A phenylalanine at the end of a helix, flanked by leucines and with a C-terminal tryptophan nearby, gave this site its character. The target was a peptidoglycan-binding domain-containing protein from Streptomyces, possibly just one domain of it, and the binder was a nanobody. Structures and effects on binding alike came from computation, and none was measured.

Target sequence: MITRKRLALATATVALGSGLALGPAAGAFATAPQAAPARAAAEYSCANELYSGTAITKAGSPKKQVAEVQCLLKLFHGYSSLKADGLYGNKTHKAVYSFQKKKFPNKPSEWDGIVGKKTWAKLRAW

Starting nanobody: QVKLQQSGGGLVQPGGSLRLSCAASESISVNYLMGWYRQAPGNQRELVATISKDGNINYADSVKGRFTISRDNAKNTVYLQMNNLEPGDTAVYYCNLMILGKTGRREHYWGQGTQVTVSS

The two are predicted to dock like this:
Amino acid sequence: MITRKRLALATATVALGSGLALGPAAGAFATAPQAAPARAAAEYSCANELYSGTAITKAGSPKKQVAEVQCLLKLFHGYSSLKADGLYGNKTHKAVYSFQKKKFPNKPSEWDGIVGKKTWAKLRAW
Amino acid sequence: QVKLQQSGGGLVQPGGSLRLSCAASESISVNYLMGWYRQAPGNQRELVATISKDGNINYADSVKGRFTISRDNAKNTVYLQMNNLEPGDTAVYYCNLMILGKTGRREHYWGQGTQVTVSS
């Protein structure tokens, strides 16, 4: 949005179209750091097992525990855009909810977006 | 025990292409993930591309649009087509087979590694 300026030639004479097209070109737009795009949080590699237990996993859970959920969803269950950053945010909650609907199709009480023992079992199933 | 035989790799100019192959010594009947990781000197080994038994594919952001993983089930082989290579792609590339065990434990089998060097 920071187009620095246009030199308007004001003969606005009646001449229509006397406006200047900006070639804004310029890349003289200030690039004060408009917040550099928020740096993506570092991802866990998912190569190594990060957590082997079945503790309830939700917002606020330990980072490696959350990242293991994310790794399993991302790599084995088709949630390829999910980042394994260890943060149980809205995207992770929605992915878990979606996964639970798929794996427990006739049990809406299981679709809470929270990883408990039954959901862990499905995440790790062959 | 499953063994992974890698082939491909080498030296290429920026903008060039290479194709990596990785053959497993037997078919894998359990759930698995197969693909490549890479490691440049001084860095951690990082995921490049993987494909699961069900065909779910994942790429590192840095290679999306340039690399393509594919699989030939009859040959138990996965391929990585690497296009528009950049000097930052220089690394040792390792084939990996990851099997997800009953207890959630990951079991890894690694290929021997092959050097990819992108340099003019």

Numbering runs sequentially along each chain, with no antibody scheme. In the starting model, that phenylalanine, target F76, lay against the binder's N31 and L33 from CDR1 and M98 and L100 from CDR3. The binder's CDR2 reached the target's K74 to S80 stretch, while its R106 and H108 met the target loop around A47.

## Candidate 1: L33G, T50P, G101D, R106F

Binder L33 had rested on target L75 and F76, T50 in CDR2 had grazed L75, and G101 in CDR3 had grazed R124 and W126. R106 had contacted target N48 and E49 and formed a salt bridge with E68.

The modelled interface deteriorated sharply, leaving no reliable pose. Stripping a hydrophobic side chain, removing a charge pair and putting proline into a strand could each have hurt, but their effects could not be separated.

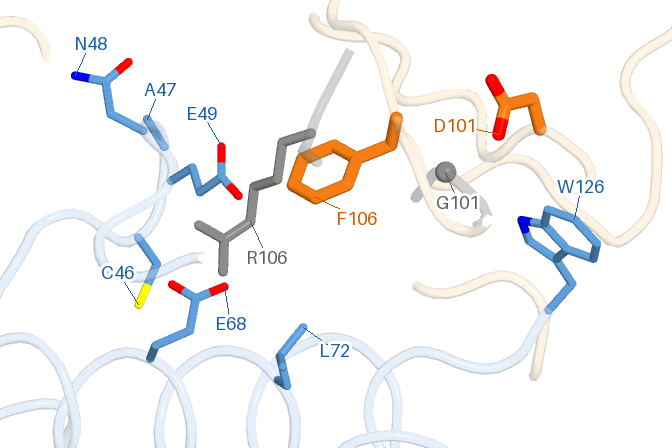
R106F and G101D overlaid on the earlier pose near target E49, E68 and W126, with old side chains gray, new ones orange and target residues blue. Only one of the repeated predictions is pictured each time, with dashes for its possible hydrogen bonds; the text counts only contacts that most of the models share.

## Candidate 2: D54E

Binder D54, in CDR2, had made no stable contact with the target. Lengthening it to glutamate improved the modelled interface, and this became the running best.

E54 found no steady partner either. The pose shifted and binder L100 left target R124, so the direct contacts did not explain the gain.

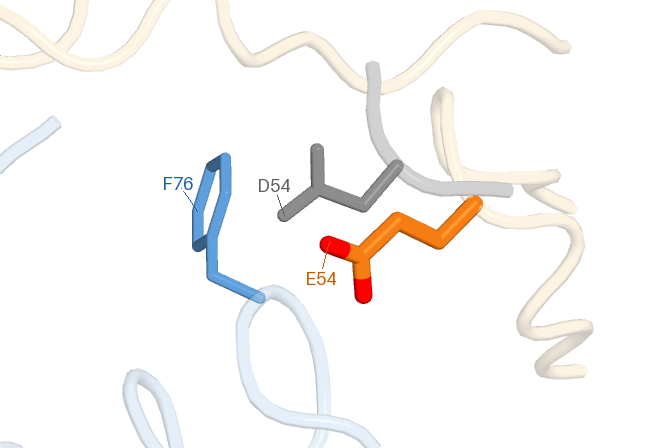
D54E near target F76.

## Candidate 3: L100V

Binder L100 had sat against target L72 and F76. With valine there, the modelled interface deteriorated.

V100 kept F76 but lost L72, probably because it was too short to span both. Binder N58 also lost its packing on target L75, as did H108 on A47.

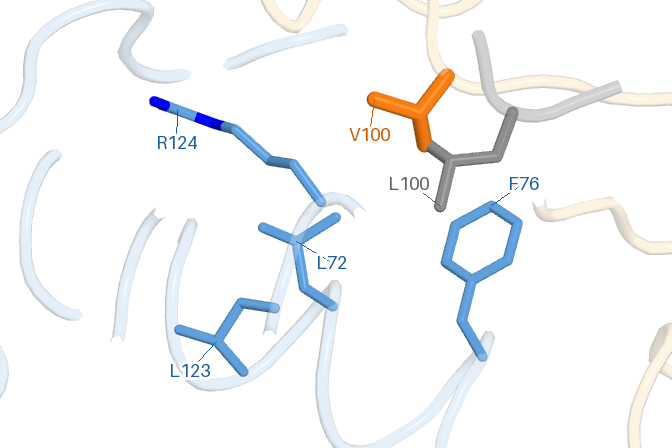
L100V beside target L72, F76, L123 and R124.

## Candidate 4: N58Q

In CDR2, binder N58 had leaned on target K74 and L75. The mutation kept the amide and added a methylene, and the modelled interface deteriorated.

Q58 hydrogen-bonded to the backbone of target K74 and touched K74 and S80, while binder L100 regained R124. Contact with L75 was gone, however, suggesting that the shorter amide fitted this helix end more snugly.

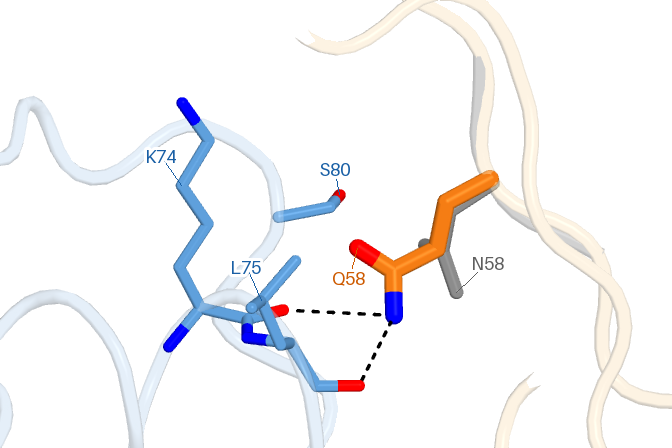
N58Q beside target K74, L75 and S80.

## Candidate 5: N31P, L100F, G101H, G104K

Binder N31 had brushed target F76, A125 and W126, and L100 had packed against L72 and F76. In CDR3, G101 had skimmed target R124, and G104 both E49 and R124.

A severe deterioration of the modelled interface followed, with no credible pose. Proline may have distorted CDR1, or the larger side chains crowded CDR3, but no single mutation could be blamed.

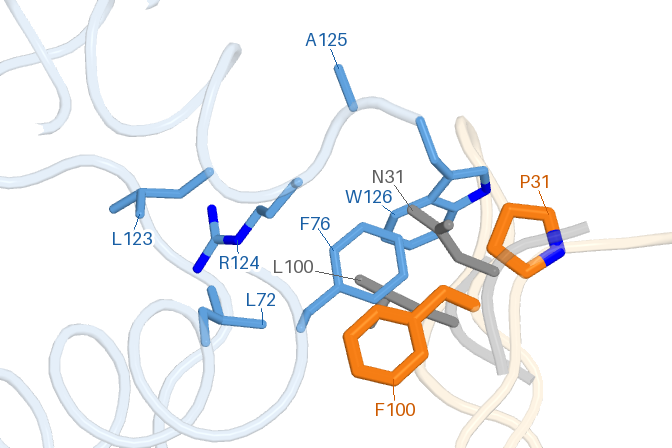
L100F and N31P near target L72, F76, R124 and W126.

## Candidate 6: Y32I

Binder Y32, in CDR1, had only grazed target F76. The modelled interface deteriorated when isoleucine replaced it.

I32 held no steady contact. Elsewhere, binder R105 gained a salt bridge with target E49 and L100 regained R124, while R106 lost its packing on N48. These distant changes offered no clear explanation, though the branched side chain may have disturbed CDR1.

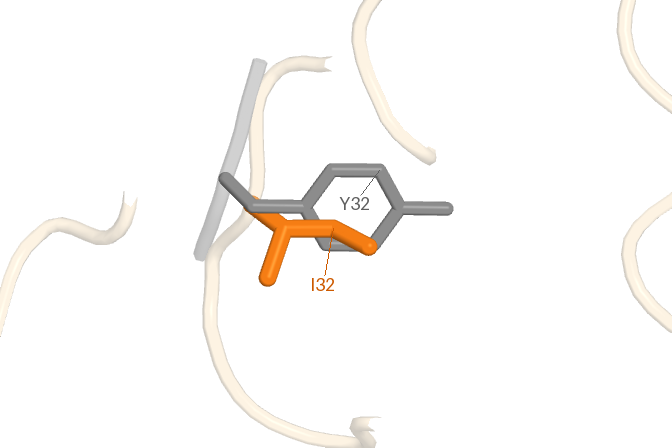
Y32I, with no target residue close enough to draw.

## Candidate 7: L33P, N56D, L100T, G104I

The binder's leucines had both covered target F76, with L33 also on L75 and L100 on L72. N56 in CDR2 had lightly touched target H77 and G78, and G104 had skimmed E49 and R124.

Here the modelled interface deteriorated badly, and no dependable pose emerged. Losing both leucines from the hydrophobic patch was a plausible cause, although the other mutations may have contributed.

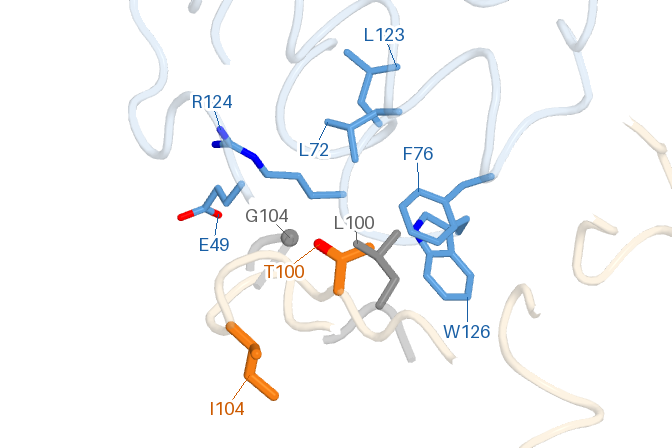
L100T and G104I near target E49, L72, F76 and R124.

## Candidate 8: L100A

This mutation cut binder L100, the partner of target L72 and F76, back to a methyl group. The modelled interface deteriorated greatly.

A100 touched target W126 and neither former partner. Leucine, valine and alanine thus ranked in order of size, which suggested that this position needed enough hydrophobic reach to cover L72 and F76 together.

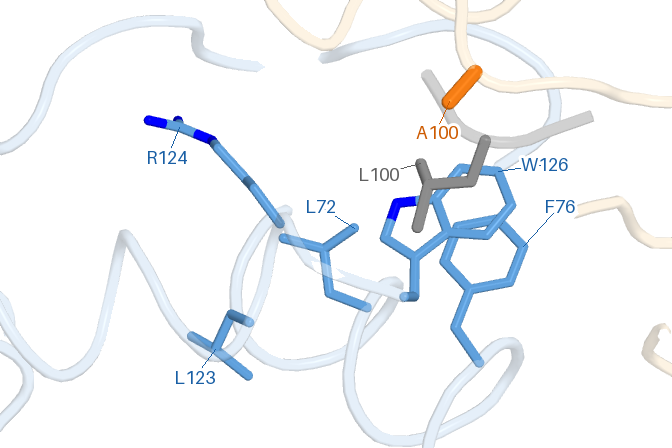
L100A among target L72, F76, R124 and W126.

## Candidate 9: I99D

Binder I99 lay between M98 and L100 in CDR3 without steadily touching the target. Aspartate made the modelled interface deteriorate.

D99 had no stable partner either. Binder N58 lost its packing on target K74, L100 regained R124, and R106 traded packing on N48 for a hydrogen bond to its backbone. The isoleucine may have supported the shape of CDR3, making the effect indirect.

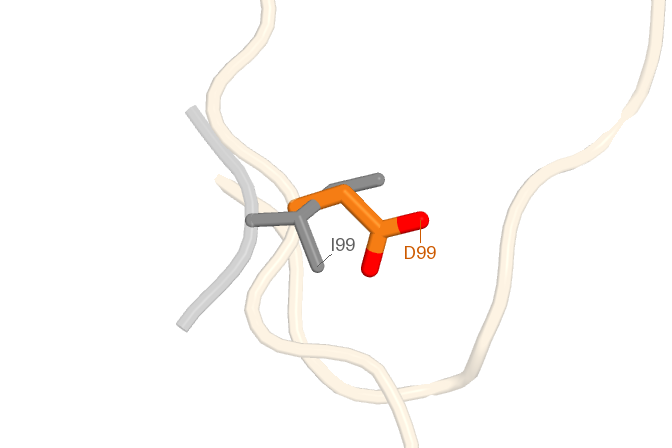
I99D, with no target residue within drawing range.

## Candidate 10: N56Y

Binder N56 had made only glancing contact with target H77 and G78. With tyrosine in its place, the modelled interface improved greatly, giving a new running best.

Y56 lay across target F76, H77 and G78. Its broad ring probably covered surface the asparagine could not, helped by the lack of a side chain on G78. Across the site, binder R105 now packed against target E49, and R106 made a backbone hydrogen bond to it.

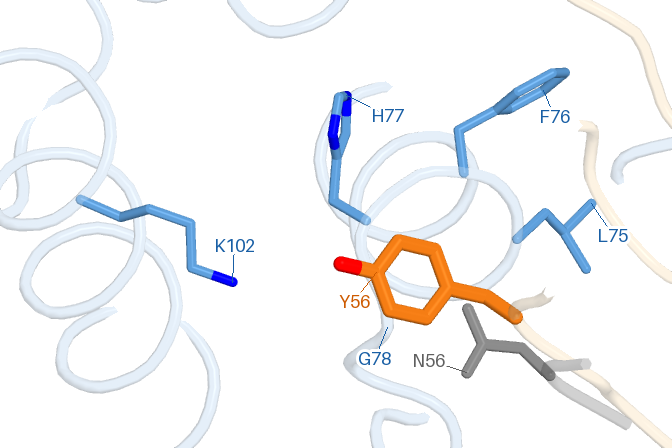
N56Y beside target L75, F76, H77, G78 and K102.

## Candidate 11: K102G

The binder's K102, in CDR3, had rested on target W126. Removing its side chain left the modelled interface essentially unchanged, and the running best kept lysine.

G102 merely brushed target R124. The contact between lysine and tryptophan apparently contributed little, or extra loop flexibility made up for its loss.

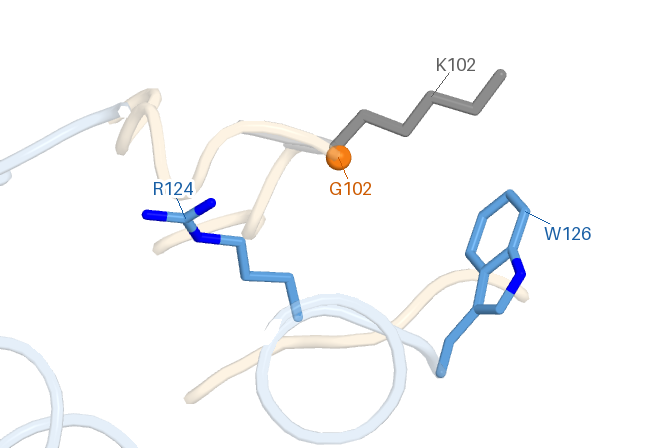
Binder K102G near target R124 and W126.

## Candidate 12: E54W, L100V, T103W, R106M

Binder E54 had grazed target F76, L100 had contacted L72, F76 and R124, and T103 in CDR3 had made a backbone hydrogen bond to R124. R106 had run along target C46 to E49, with hydrogen bonds at both ends, and paired with E68.

The modelled interface deteriorated drastically and had no trustworthy pose. L100V had already been unfavorable alone, and methionine could not reproduce arginine's salt bridge, but the tryptophans' share remained unknown.

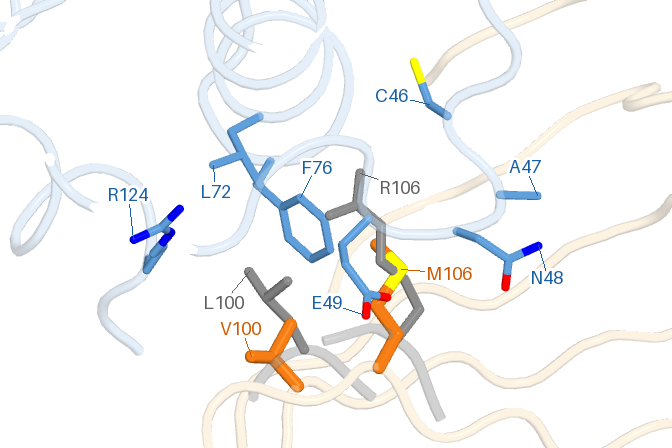
R106M and L100V overlaid on the earlier pose near target C46 to E49, L72 and F76.

## Candidate 13: I57T

Binder I57, in CDR2, had just reached target S80. Threonine made no appreciable difference to the modelled interface, so the running best stood.

T57 brushed S80 in the same way. This peripheral position seemed to accept either a polar or a hydrophobic branched side chain.

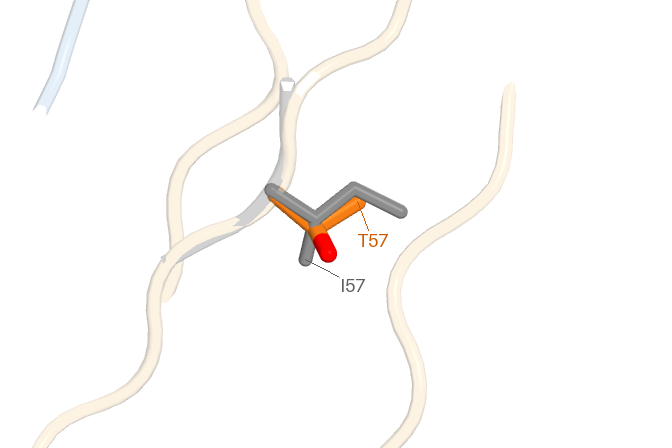
I57T, with no target residue near enough to appear.

## Candidate 14: V30R, Y32N, I57T, G101Y

Binder V30, in CDR1, had packed against target W126. The others had made light contacts: Y32 with target F76, I57 with S80, and G101 with R124 and W126.

The modelled interface improved, and the whole set passed into the running best. R30 had no steady partner, while N32, T57 and Y101 only grazed target F76, S80 and R124, respectively. Binder K53 settled against target W126 as binder K102 left it, and R106 lost its backbone hydrogen bond to E49. A rearrangement around W126 may have helped, but no mutation could take the credit, and I57T alone had been neutral.

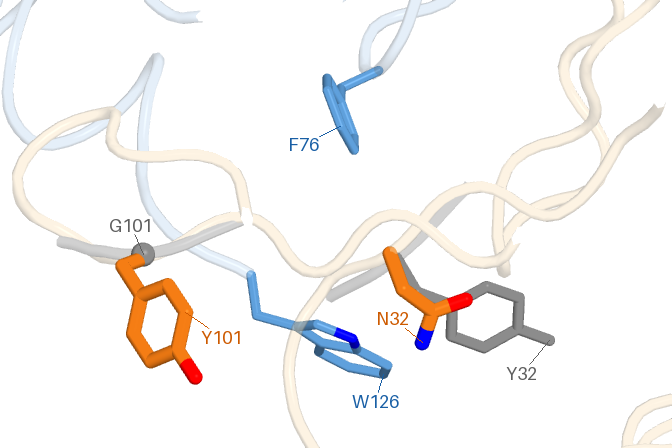
G101Y and Y32N near target F76 and W126.

## Candidate 15: N32D

Binder N32 had been in faint contact with target F76. The modelled interface held steady with aspartate, and asparagine was retained.

D32 grazed F76 just as lightly, so the added charge seemed to meet neither a partner nor a penalty. Given the earlier isoleucine result, shape may have mattered more than charge here.

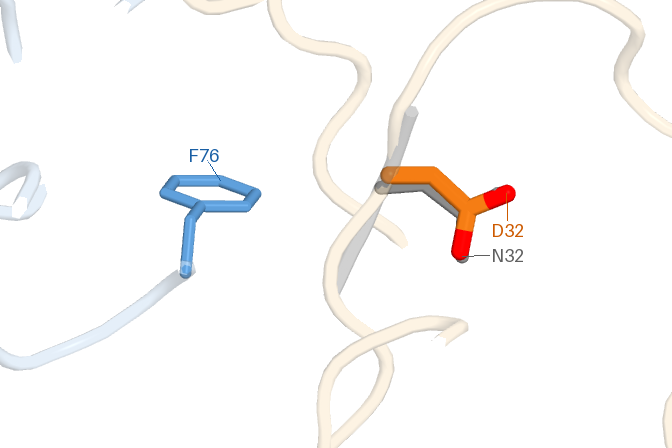
N32D near target F76.

## Candidate 16: N32Y, T50I, G104Q, R106D

Binder N32 had skimmed target F76, T50 had skimmed L75, and G104 had lain close to E49, E68 and R124. R106 had hydrogen-bonded to the backbone of target C46, packed along A47 to E49 and formed its salt bridge with E68.

The modelled interface deteriorated steeply, with no convincing pose. Placing aspartate beside the target's glutamates would be expected to turn attraction into repulsion. That made R106D the leading suspect, although it was never tested alone.

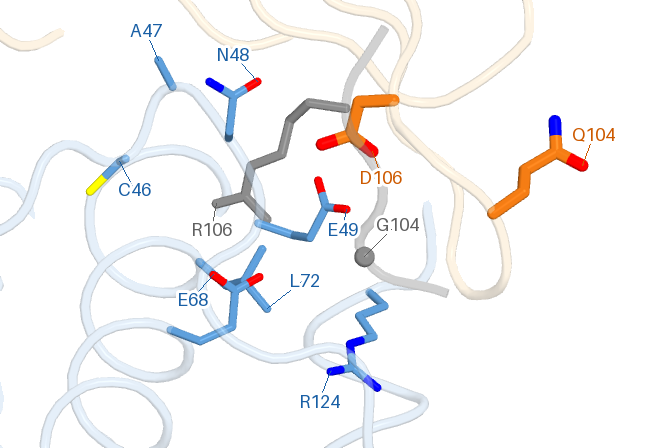
R106D and G104Q overlaid on the earlier pose near target C46 to E49, E68 and R124.

## Candidate 17: E54N

Binder E54 had only brushed target F76. Exchanging it for asparagine left the modelled interface about level, and glutamate stayed.

N54 packed against target W126 without a net benefit. A negative charge therefore seemed unnecessary here, and the earlier advantage of glutamate over aspartate remained unexplained.

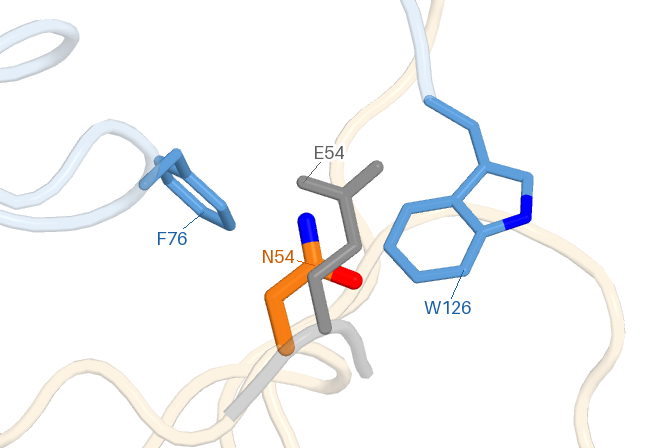
E54N near target F76 and W126.

## What the target favored

The best design overall was candidate 14, carrying V30R, Y32N, D54E, N56Y, I57T and G101Y. Its interface was confidently predicted and greatly improved over the starting model.

Final nanobody: QVKLQQSGGGLVQPGGSLRLSCAASESISRNNLMGWYRQAPGNQRELVATISKEGYTNYADSVKGRFTISRDNAKNTVYLQMNNLEPGDTAVYYCNLMILYKTGRREHYWGQGTQVTVSS

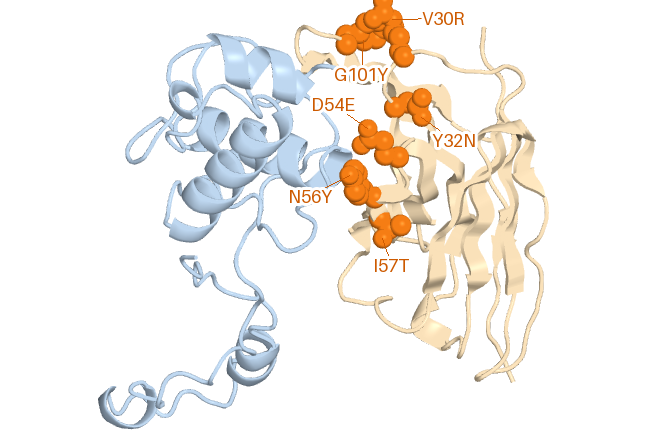
The whole final complex, with the target pale blue, the binder pale orange and side chains that differ from the start as orange spheres.

The predictions favored close coverage of target F76 and its neighbors L72 and L75, supplied by binder L33, M98 and L100. The clearest single-mutation evidence was for leucine at binder position 100 and tyrosine at 56, which extended the coverage over target H77 and G78. Asparagine suited binder position 58, bonding to the backbone of target K74 while still touching L75. Binder N31 and K53 flanked target W126, with N31 also bonding to the backbone of A125.

On the acidic side, the models favored keeping a long, positive side chain at binder 106 to follow target C46 to E49 and pair with E68, supported by R105 on E49 and H108 on A47. That case was less direct, since R106, like L33, was only ever changed alongside other residues.

The predictions argued against shortening binder L100, lengthening N58, or placing aspartate at 99 or isoleucine at 32. Every combination that replaced L33, L100 or R106 lost its pose. The binder's positions 54, 57 and 102 tolerated some substitutions and looked the safer places to explore.